# A minibinder against the helical face of a DUF190 protein

The target, a bacterial DUF190 domain-containing protein: MAIKATFFLPQRDNDGRDLTSEINAVQEECFVAFGGWTLMGYFKGVWRMESGVRQTDVSAVYMVILEEVDLPLLEAILKRFKAKTTQEAIFLEVVQNVDIRFL

The starting binder, a 92-residue minibinder: GLRIRIRRSGRIVIEEDEEEEDPELLKLAREVAQEAESYYNPRRSPLKVAIYIISEIEASGLYEARGHVNDEEDEDEDADPVVVEVRRKPRR

Structure prediction before any mutation:
């Protein structure tokens, strides 16, 4: 069954460093692994860090369509992004059992 | 560091660098390779296996991993489809 996954990638880390190269790696891996990705837009988010500090950022929102067996691979890709960019958390929404057709 | 080869047969071979043996990395590489094989067939989906291995190894924050894809299909059928090279990240 197809899965629709939506995830947010912040454009900058907490120190203001540009994350374009790390985001490009996620895009390429999604293309190779799942056949593609969709950039849905950019959203401003506010986040409370574990320290209690308010974090404001802009995130690119991506959607990918994958088979259920590929979910561990998507999670691995996002864990790598998290580790390379020192993020506390990466938002991932998974919608299962969707009927997706490409005409 | 070490090198992880995905053979065309689907066999995954892990080769340690004799000068820089790292038992914790070798353990991690074996575990991640076994986990990748539990999800994906390395013969049929070598790129998915490689992406999984690279991603899980780098998720630790201690190592850098780089994949090399062999796309010379017409002359070297014995070449490995993918080789992943892993090195420890510089400390602090």
């Amino acid at each position: 069954m197809a899965i629709k996954a939506t995830f947010f990638l912040p454009q900058r880390d907490n120190d203001g460093r540009d994350l374009t190269s790390e985001i490009n790696a996620v895009q390429e891996e999604c293309f190779v692994a799942f056949g593609g990705w969709t950039l849905m837009g950019y959203f401003k988010g506010v986040w409370r860090m574990e320290s209690g500090v308010r974090q404001t950022d802009v995130s690119a929102v991506y959607m990918v369509i994958l088979e259920e067996v590929d979910l561990p691979l998507l999670e691995a890709i996002l864990k790598r992004f998290k580790a390379k960019t020192t993020q506390e958390a990466i938002f991932l929404e998974v919608v299962q059992n969707v009927d997706i057709r490409f005409l | 560091g070490l090198r992880i080869r995905i053979r065309r047969s689907g066999r995954i071979v892990i080769e340690e660098d004799e000068e820089e043996e790292d038992p914790e990395l070798l353990k991690l590489a074996r575990e991640v390779a076994q986990e990748a094989e539990s999800y994906y067939n390395p013969r049929r989906s070598p790129l998915k296996v490689a992406i999984y291995i690279i991603s899980e190894i780098e998720a630790s924050g201690l190592y850098e991993a780089r994949g090399h894809v062999n796309d010379e299909e017409d002359e070297d059928e014995d070449a490995d489809p993918v080789v992943v090279e892993v090195r420890r990240k510089p400390r602090r």

The site lay on the target's helices. Val32, Val69, Pro72, Leu73, Ala76 and Ile77 formed a hydrophobic surface, bordered by acidic Glu29 and Asp70 and basic Lys79, Arg80 and Lys84. The binder met it mainly with its second helix, from Leu47 to Ala59, along with Tyr39 on its first helix and Tyr40 in the following loop.

All structures and binding effects here were computed, and experiments might show something different. Each design was compared with the working design, the best one so far, and every swap was in the binder.

## The tyrosines and the second helix

The first design swapped Tyr39 to Ile, Tyr40 to Val, Tyr52 to Leu and Glu56 to Met. Tyr39 had rested on target Pro72, and Tyr40 had hydrogen-bonded to the target backbone at Val69 and Leu73. Tyr52 had covered target Leu73 and Ala76, while Glu56 paired with target Lys79. Predicted binding was severely impaired, and no reliable pose emerged. The smaller aliphatic side chains probably could not replace the rings' broad surfaces.

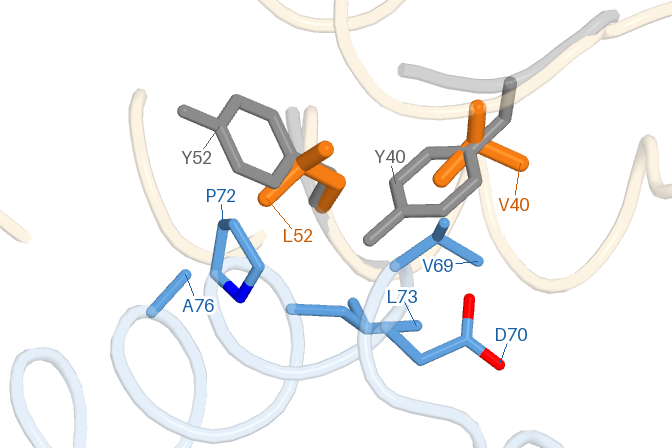
Tyr40 to Val and Tyr52 to Leu near target Val69, Pro72, Leu73 and Ala76, with old side chains gray, new ones orange and target residues blue. In every panel, a dashed line is a polar contact in that particular model; the description keeps to bonds found in a majority of the models.

Next came Tyr40 to Phe, Lys48 to Tyr, Tyr52 to Val and Glu58 to Val. Besides the tyrosine contacts, these positions had supplied salt bridges, from Lys48 to target Asp70 and from Glu58 to target Arg80 and Lys84. Binding was expected to fall far below that of the working design. The binder could not be placed with confidence, plausibly because it had lost charge pairing at both ends of the helix.

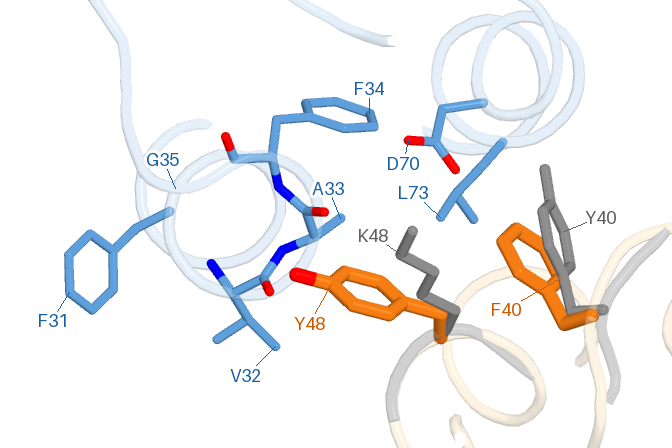
Lys48 to Tyr and Tyr40 to Phe, laid onto the earlier pose, near target Val32, Asp70 and Leu73.

Another design made Tyr39 to Leu, Leu47 to Phe, Ser55 to Thr and Ala59 to Lys. The old residues had touched the target at Pro72, at Val32, at Ala76 and Arg80, and at Lys79, respectively. All told, the variant was predicted to bind much more weakly, with an uncertain pose. Larger side chains may have crowded the interface, and the new lysine would have faced positive charge.

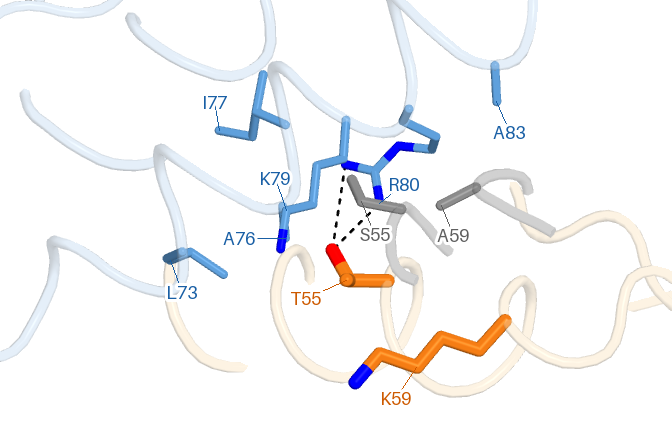
Ser55 to Thr and Ala59 to Lys beside target Ala76, Lys79 and Arg80.

Ala50 to Gly, Ser55 to Ala, Leu62 to Glu and Asp80 to Pro followed. Of these binder residues, only Ser55 had steadily touched the target, at Ala76 and Arg80. In the model, the combination appeared to compromise binding. Ala55 kept the same partners and the others still had none, so the contacts offered no explanation. Glycine may have loosened the helix.

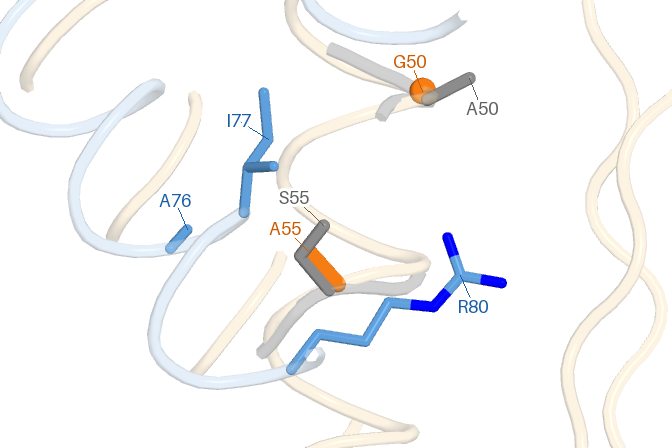
Ser55 to Ala and Ala50 to Gly, with target Ala76, Ile77 and Arg80.

The next design carried Lys48 to Leu, Ile51 to Val, Ile54 to Phe and Glu58 to Gln. Ile51 had nestled among target Glu29, Val32, Leu73 and Ile77, Ile54 had only grazed target Arg80, and Lys48 and Glu58 had made their salt bridges. Modelled binding was badly impaired, and the complex had no dependable arrangement. Both charges were gone, and valine probably underfilled the central hollow.

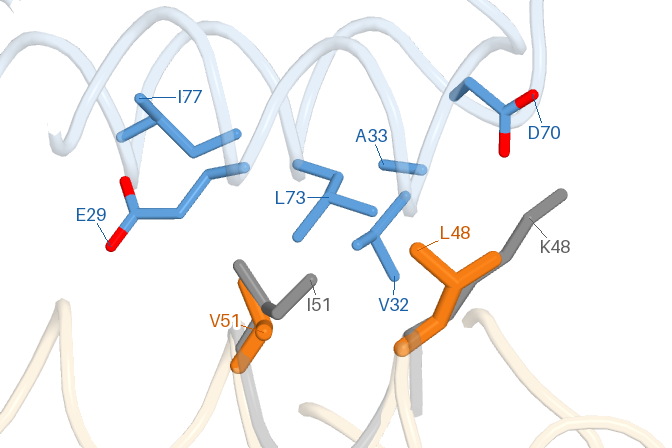
Ile51 to Val and Lys48 to Leu, overlaid on the earlier pose, near target Val32, Asp70, Leu73 and Ile77.

## Around target Leu73 and Ala76

Tyr52 to Phe was then paired with Glu56 to Gln. The tyrosine had lain over target Leu73 and Ala76, and the glutamate had touched Ala76 while pairing with target Lys79. Binding was expected to increase, and this became the working design.

Phe52 kept the ring's contacts, while Gln56 stayed on target Ala76 without the salt bridge, which was apparently dispensable. Binder Tyr40 also shifted its hydrogen bonding from the target backbone to Asp70. A ring without a hydroxyl may have suited this nonpolar patch, though neither swap was tested alone.

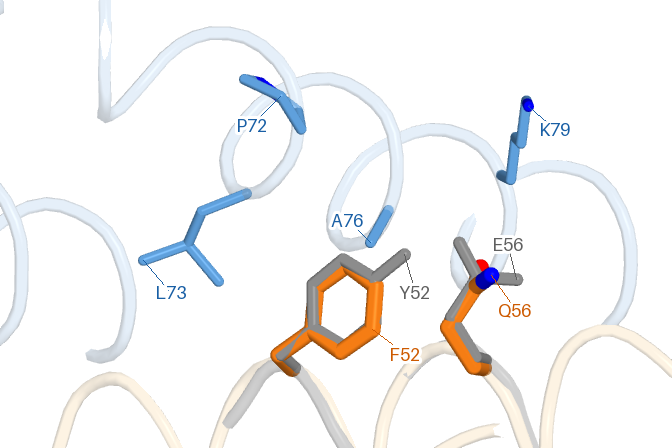
Tyr52 to Phe and Glu56 to Gln against target Pro72, Leu73, Ala76 and Lys79.

On that background came Glu37 to Arg, Phe52 to Leu, Ser55 to Ala and Gln56 to Met. Glu37 had no steady partner, while the other three had all touched target Ala76. Overall, this variant was predicted to bind more weakly. Leu52 reached only target Leu73, Ala55 only Ala76, and Met56 nothing consistently. Binder Ala59 also left target Lys79. Thinner packing along the helix was the likely cost.

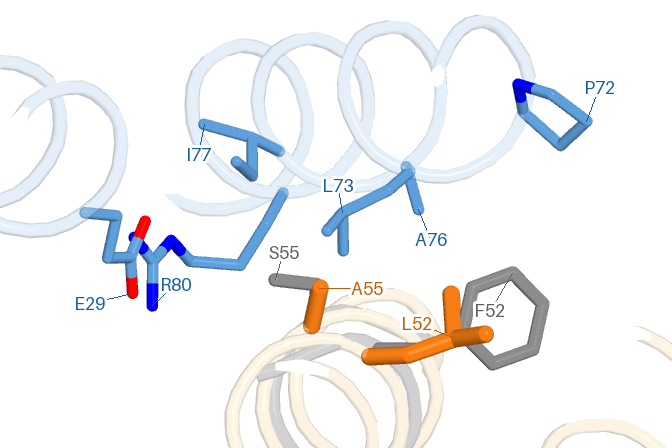
Ser55 to Ala and Phe52 to Leu near target Leu73, Ala76 and Arg80.

The following design combined Asn41 to Asp, Ser55 to Ala, Ser60 to Thr and Asp78 to Glu. Only Ser55 had been in steady contact, beside target Ala76. The set appeared to boost predicted binding, and all four swaps joined the working design.

Ala55 sat against target Ala76, binder Ala59 gained contact with target Arg80, and the other new residues made no lasting contact. Alanine favors helices and suits a close nonpolar fit. However, it had also appeared in two designs that fared worse, so the gain could not be assigned to it alone.

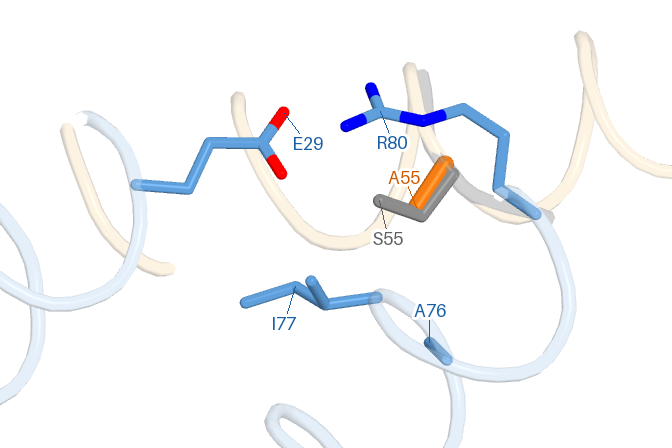
Ser55 to Ala facing target Ala76, Ile77 and Arg80.

Tyr39 to Trp and Phe52 to Val came next. Both old rings had touched target Pro72, and Phe52 had also spanned Leu73 and Ala76. Computed binding was greatly impaired, with no trustworthy pose. Valine is short and a poorer helix former, and probably could not cover the patch. The bulkier tryptophan may also have fitted badly.

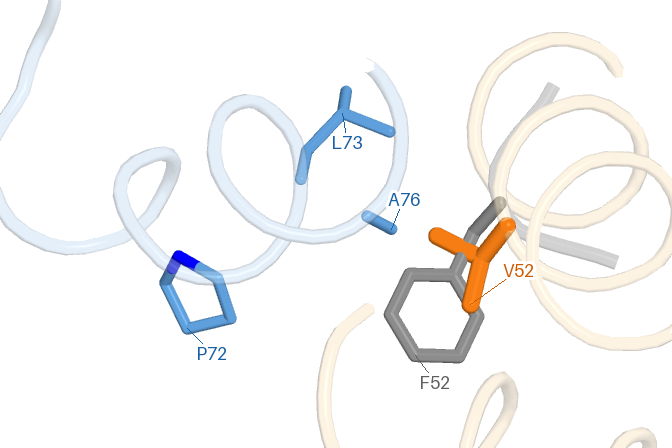
Phe52 to Val over target Pro72, Leu73 and Ala76.

## The charged edges and the hydrophobic center

One design swapped Lys48 to Ser and Glu58 to Asn. Lys48 had paired with target Asp70 and leaned on Leu73, while Glu58 had lain along target Arg80 and Lys84, pairing with both. Binding was expected to drop sharply, and the binder's position became uncertain. Short, neutral side chains presumably supplied neither the charge nor the reach.

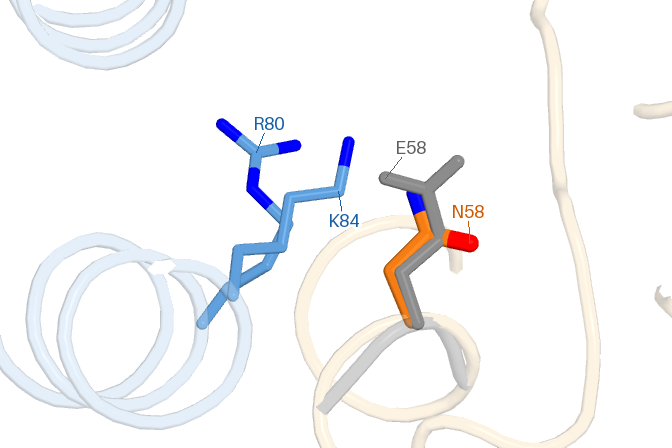
Glu58 to Asn, placed on the earlier pose, beside target Arg80 and Lys84.

Tyr39 to Ile, Ile51 to Tyr, Ile54 to Ala and Glu58 to Pro were made together. These positions had met the target at Pro72, in the hollow between Val32 and Ile77, lightly at Arg80, and at the Arg80 and Lys84 pair, respectively. Altogether, the variant was modelled as binding far more weakly and had no convincing pose. Proline could have disrupted the helix, and tyrosine may have overfilled the hollow.

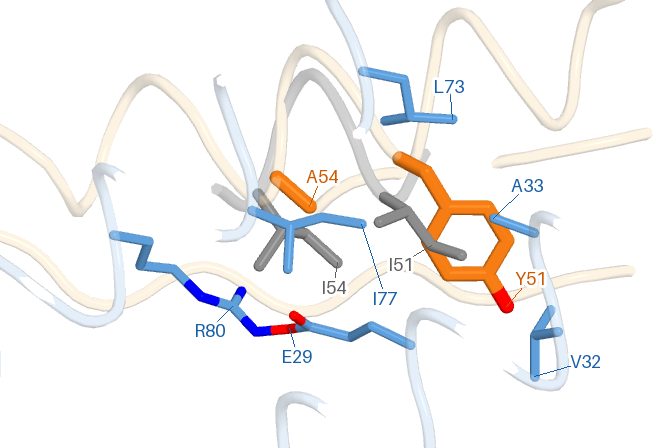
Ile51 to Tyr and Ile54 to Ala near target Val32, Leu73, Ile77 and Arg80.

Then came Ala55 to Trp with Glu58 to Gln. The alanine had sat close against target Ala76, and the glutamate had engaged target Arg80 and Lys84. The pair appeared to compromise predicted binding severely, leaving the docking unresolved. There was probably no room for tryptophan, and glutamine kept the glutamate's length without its charge.

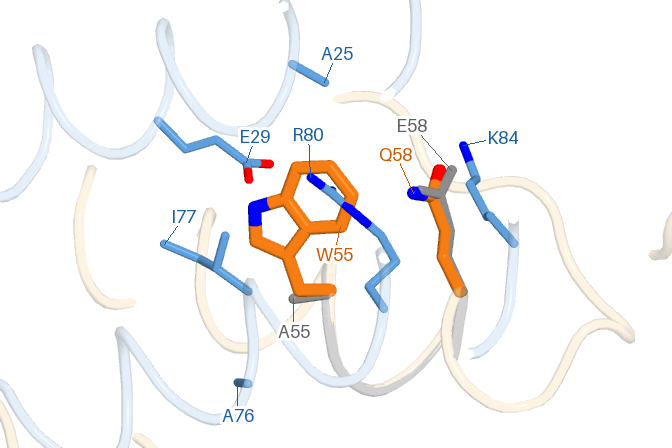
Ala55 to Trp and Glu58 to Gln, laid onto the earlier pose, near target Ala76, Arg80 and Lys84.

Ile51 to Met and Glu58 to Asn changed the residue seated among target Glu29, Val32, Leu73 and Ile77, along with the partner of target Arg80 and Lys84. Predicted binding was heavily impaired, and no pose was credible. Flexible methionine may have fitted less snugly than branched isoleucine, although the lost charge could have accounted for the result.

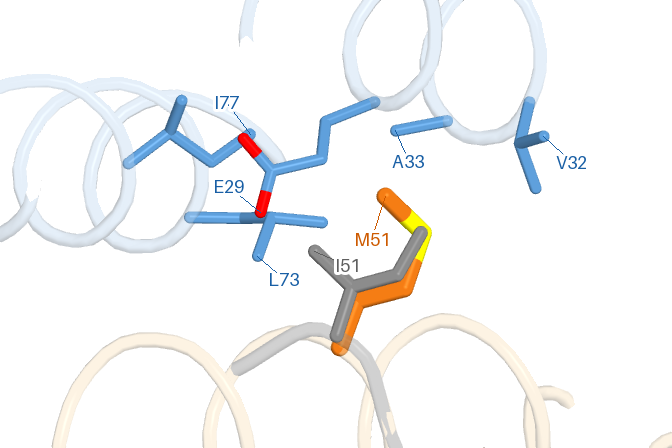
Ile51 to Met among target Glu29, Val32, Leu73 and Ile77.

The next design paired Ile51 to Phe with Ala59 to Glu. Ile51 had filled that same hollow, and Ala59 had touched target Arg80. Binding was expected to decrease steeply, and the model found no reliable placement. An acid near arginine looks reasonable on charge alone, so an oversized ring at position 51 seemed the likelier cause, though the two were not separated.

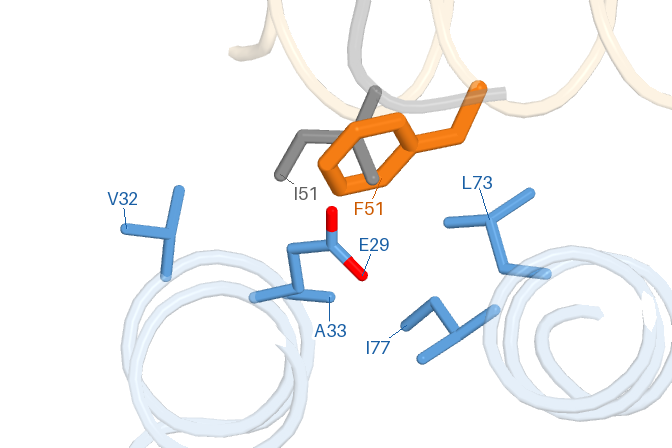
Ile51 to Phe among target Val32, Ala33, Leu73 and Ile77.

Arg30 to Ala was combined with Glu58 to Asp. Binder Arg30 had no steady target contact, whereas Glu58 had reached both target Arg80 and Lys84. On balance, the variant was predicted to bind much more weakly.

Asp58 still paired with target Arg80 but no longer reached Lys84. Binder Gln56 left target Ala76, and Tyr40 traded target Asp70 for the backbone of Val69 and Leu73. Since aspartate is one methylene shorter, length probably mattered as well as charge, although an indirect effect of losing Arg30 remained possible.

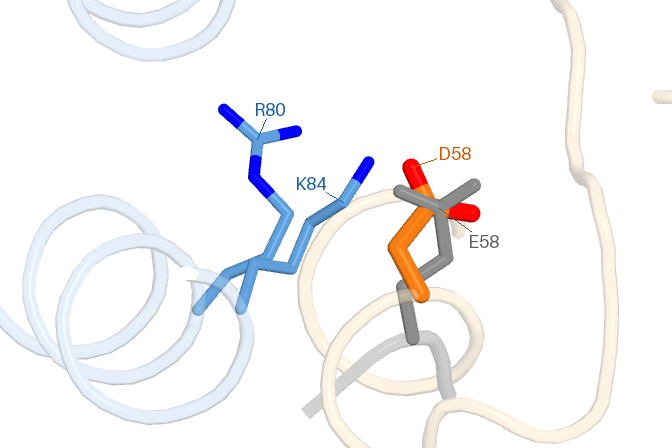
Glu58 to Asp beside target Arg80 and Lys84.

## The loop and the adjoining helix

Another design made Tyr40 to Lys, Leu47 to Ile, Ala55 to Leu and Glu58 to Ile. Tyr40 had lain on target Val69 and Leu73 while hydrogen-bonding to Asp70. Leu47 had touched target Val32, Ala55 target Ala76, and Glu58 the basic pair. In the calculation, these swaps appeared to undermine binding badly, and no firm pose remained. The lost ring, the lost acid and crowding at position 55 could each have contributed.

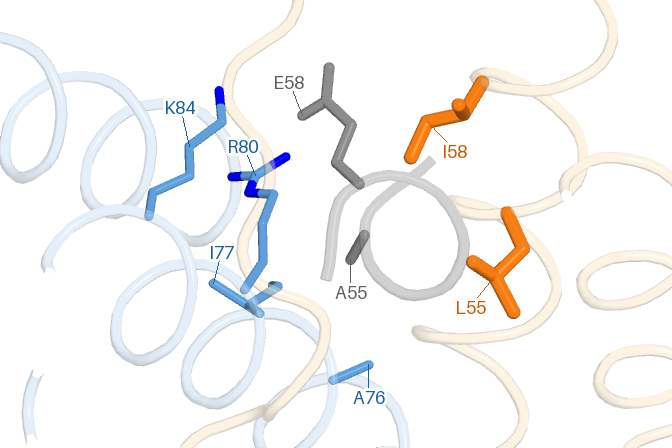
Glu58 to Ile and Ala55 to Leu, overlaid on the earlier pose, near target Ala76, Arg80 and Lys84.

Asp41 to Ser and Ala50 to Gly changed a loop residue and a helix residue, neither in steady contact with the target. Modelled binding was severely impaired. The new residues made no regular contact either, but binder Tyr40 moved from target Asp70 back to the backbone of Val69 and Leu73. That hardly explained so large a loss. Both designs containing Gly50 had fared worse, which suggested a less stable helix, though the loop may also have changed.

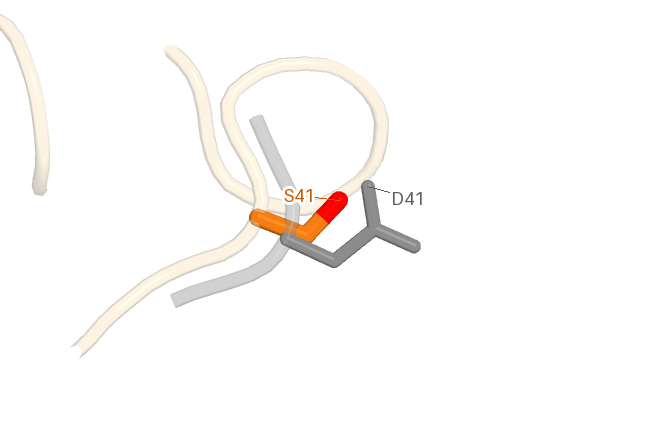
Asp41 to Ser, with no target residue close enough to be drawn.

Tyr40 to Arg, Leu47 to Asp, Phe52 to Ile and Glu58 to Arg came together. The first three had covered the target's nonpolar surface, including Val32, Val69 and Leu73, and Glu58 had paired with target Arg80 and Lys84. Binding was expected to fall a long way, and the pose was indeterminate. Aspartate against valine would be costly to bury, and Arg58 would probably be repelled by its basic neighbors on the target.

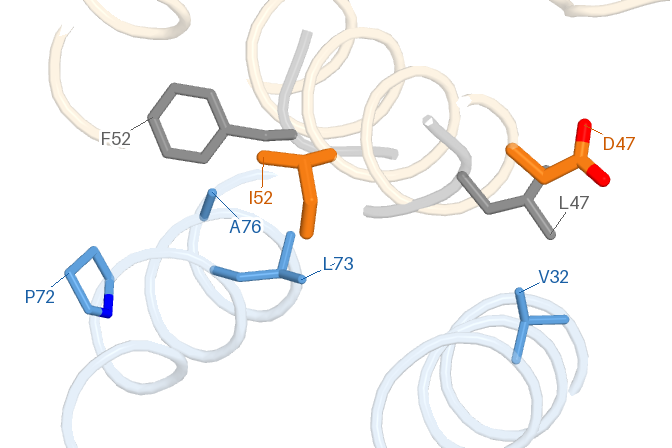
Phe52 to Ile and Leu47 to Asp, placed on the earlier pose, near target Val32, Pro72, Leu73 and Ala76.

Tyr39 to Trp was also tried with Ile51 to His. Tyr39 had rested on target Pro72, and Ile51 among target Glu29, Val32, Leu73 and Ile77. All told, the variant was predicted to bind far more weakly, without a well-defined pose. A flat, polar histidine probably suited the mostly hydrophobic hollow poorly, though tryptophan may have shared the blame.

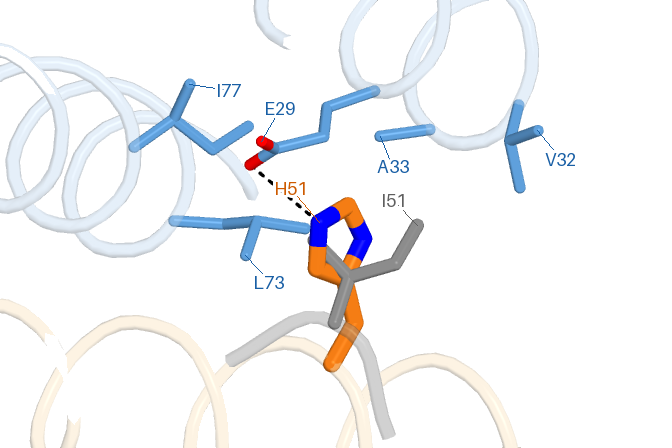
Ile51 to His among target Glu29, Val32, Leu73 and Ile77.

## The complex as a whole

The best design carried Asn41 to Asp, Tyr52 to Phe, Ser55 to Ala, Glu56 to Gln, Ser60 to Thr and Asp78 to Glu. Its predicted binding was far better than the starting binder's, and its interface was modelled with confidence.

Its sequence: GLRIRIRRSGRIVIEEDEEEEDPELLKLAREVAQEAESYYDPRRSPLKVAIFIIAQIEATGLYEARGHVNDEEDEDEEADPVVVEVRRKPRR

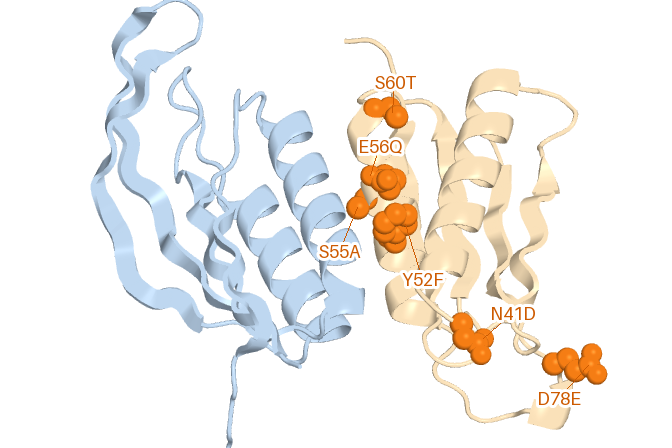
The whole final complex, with the target pale blue, the binder pale orange and side chains that differ from the start as orange spheres.

Because swaps always came in groups, the preferences at single positions remained inferences. The predictions favored a closely fitted hydrophobic center, with binder Ile51 among target Val32, Leu73 and Ile77, Leu47 on target Val32, and Phe52 across target Pro72, Leu73 and Ala76. Beside these, they favored Tyr39 on target Pro72 and Tyr40 on target Val69 and Leu73, hydrogen-bonded to Asp70. Small alanines suited binder positions 55 and 59, and neutral glutamine served at 56.

At the edges, the predictions favored long, complementary charges: binder Lys48 for target Asp70, and binder Glu58 for target Arg80 and Lys84. They argued against shortening or neutralizing those side chains, replacing the rings with aliphatic or charged residues, reshaping position 51, adding bulk at 55, or putting glycine into the binding helix.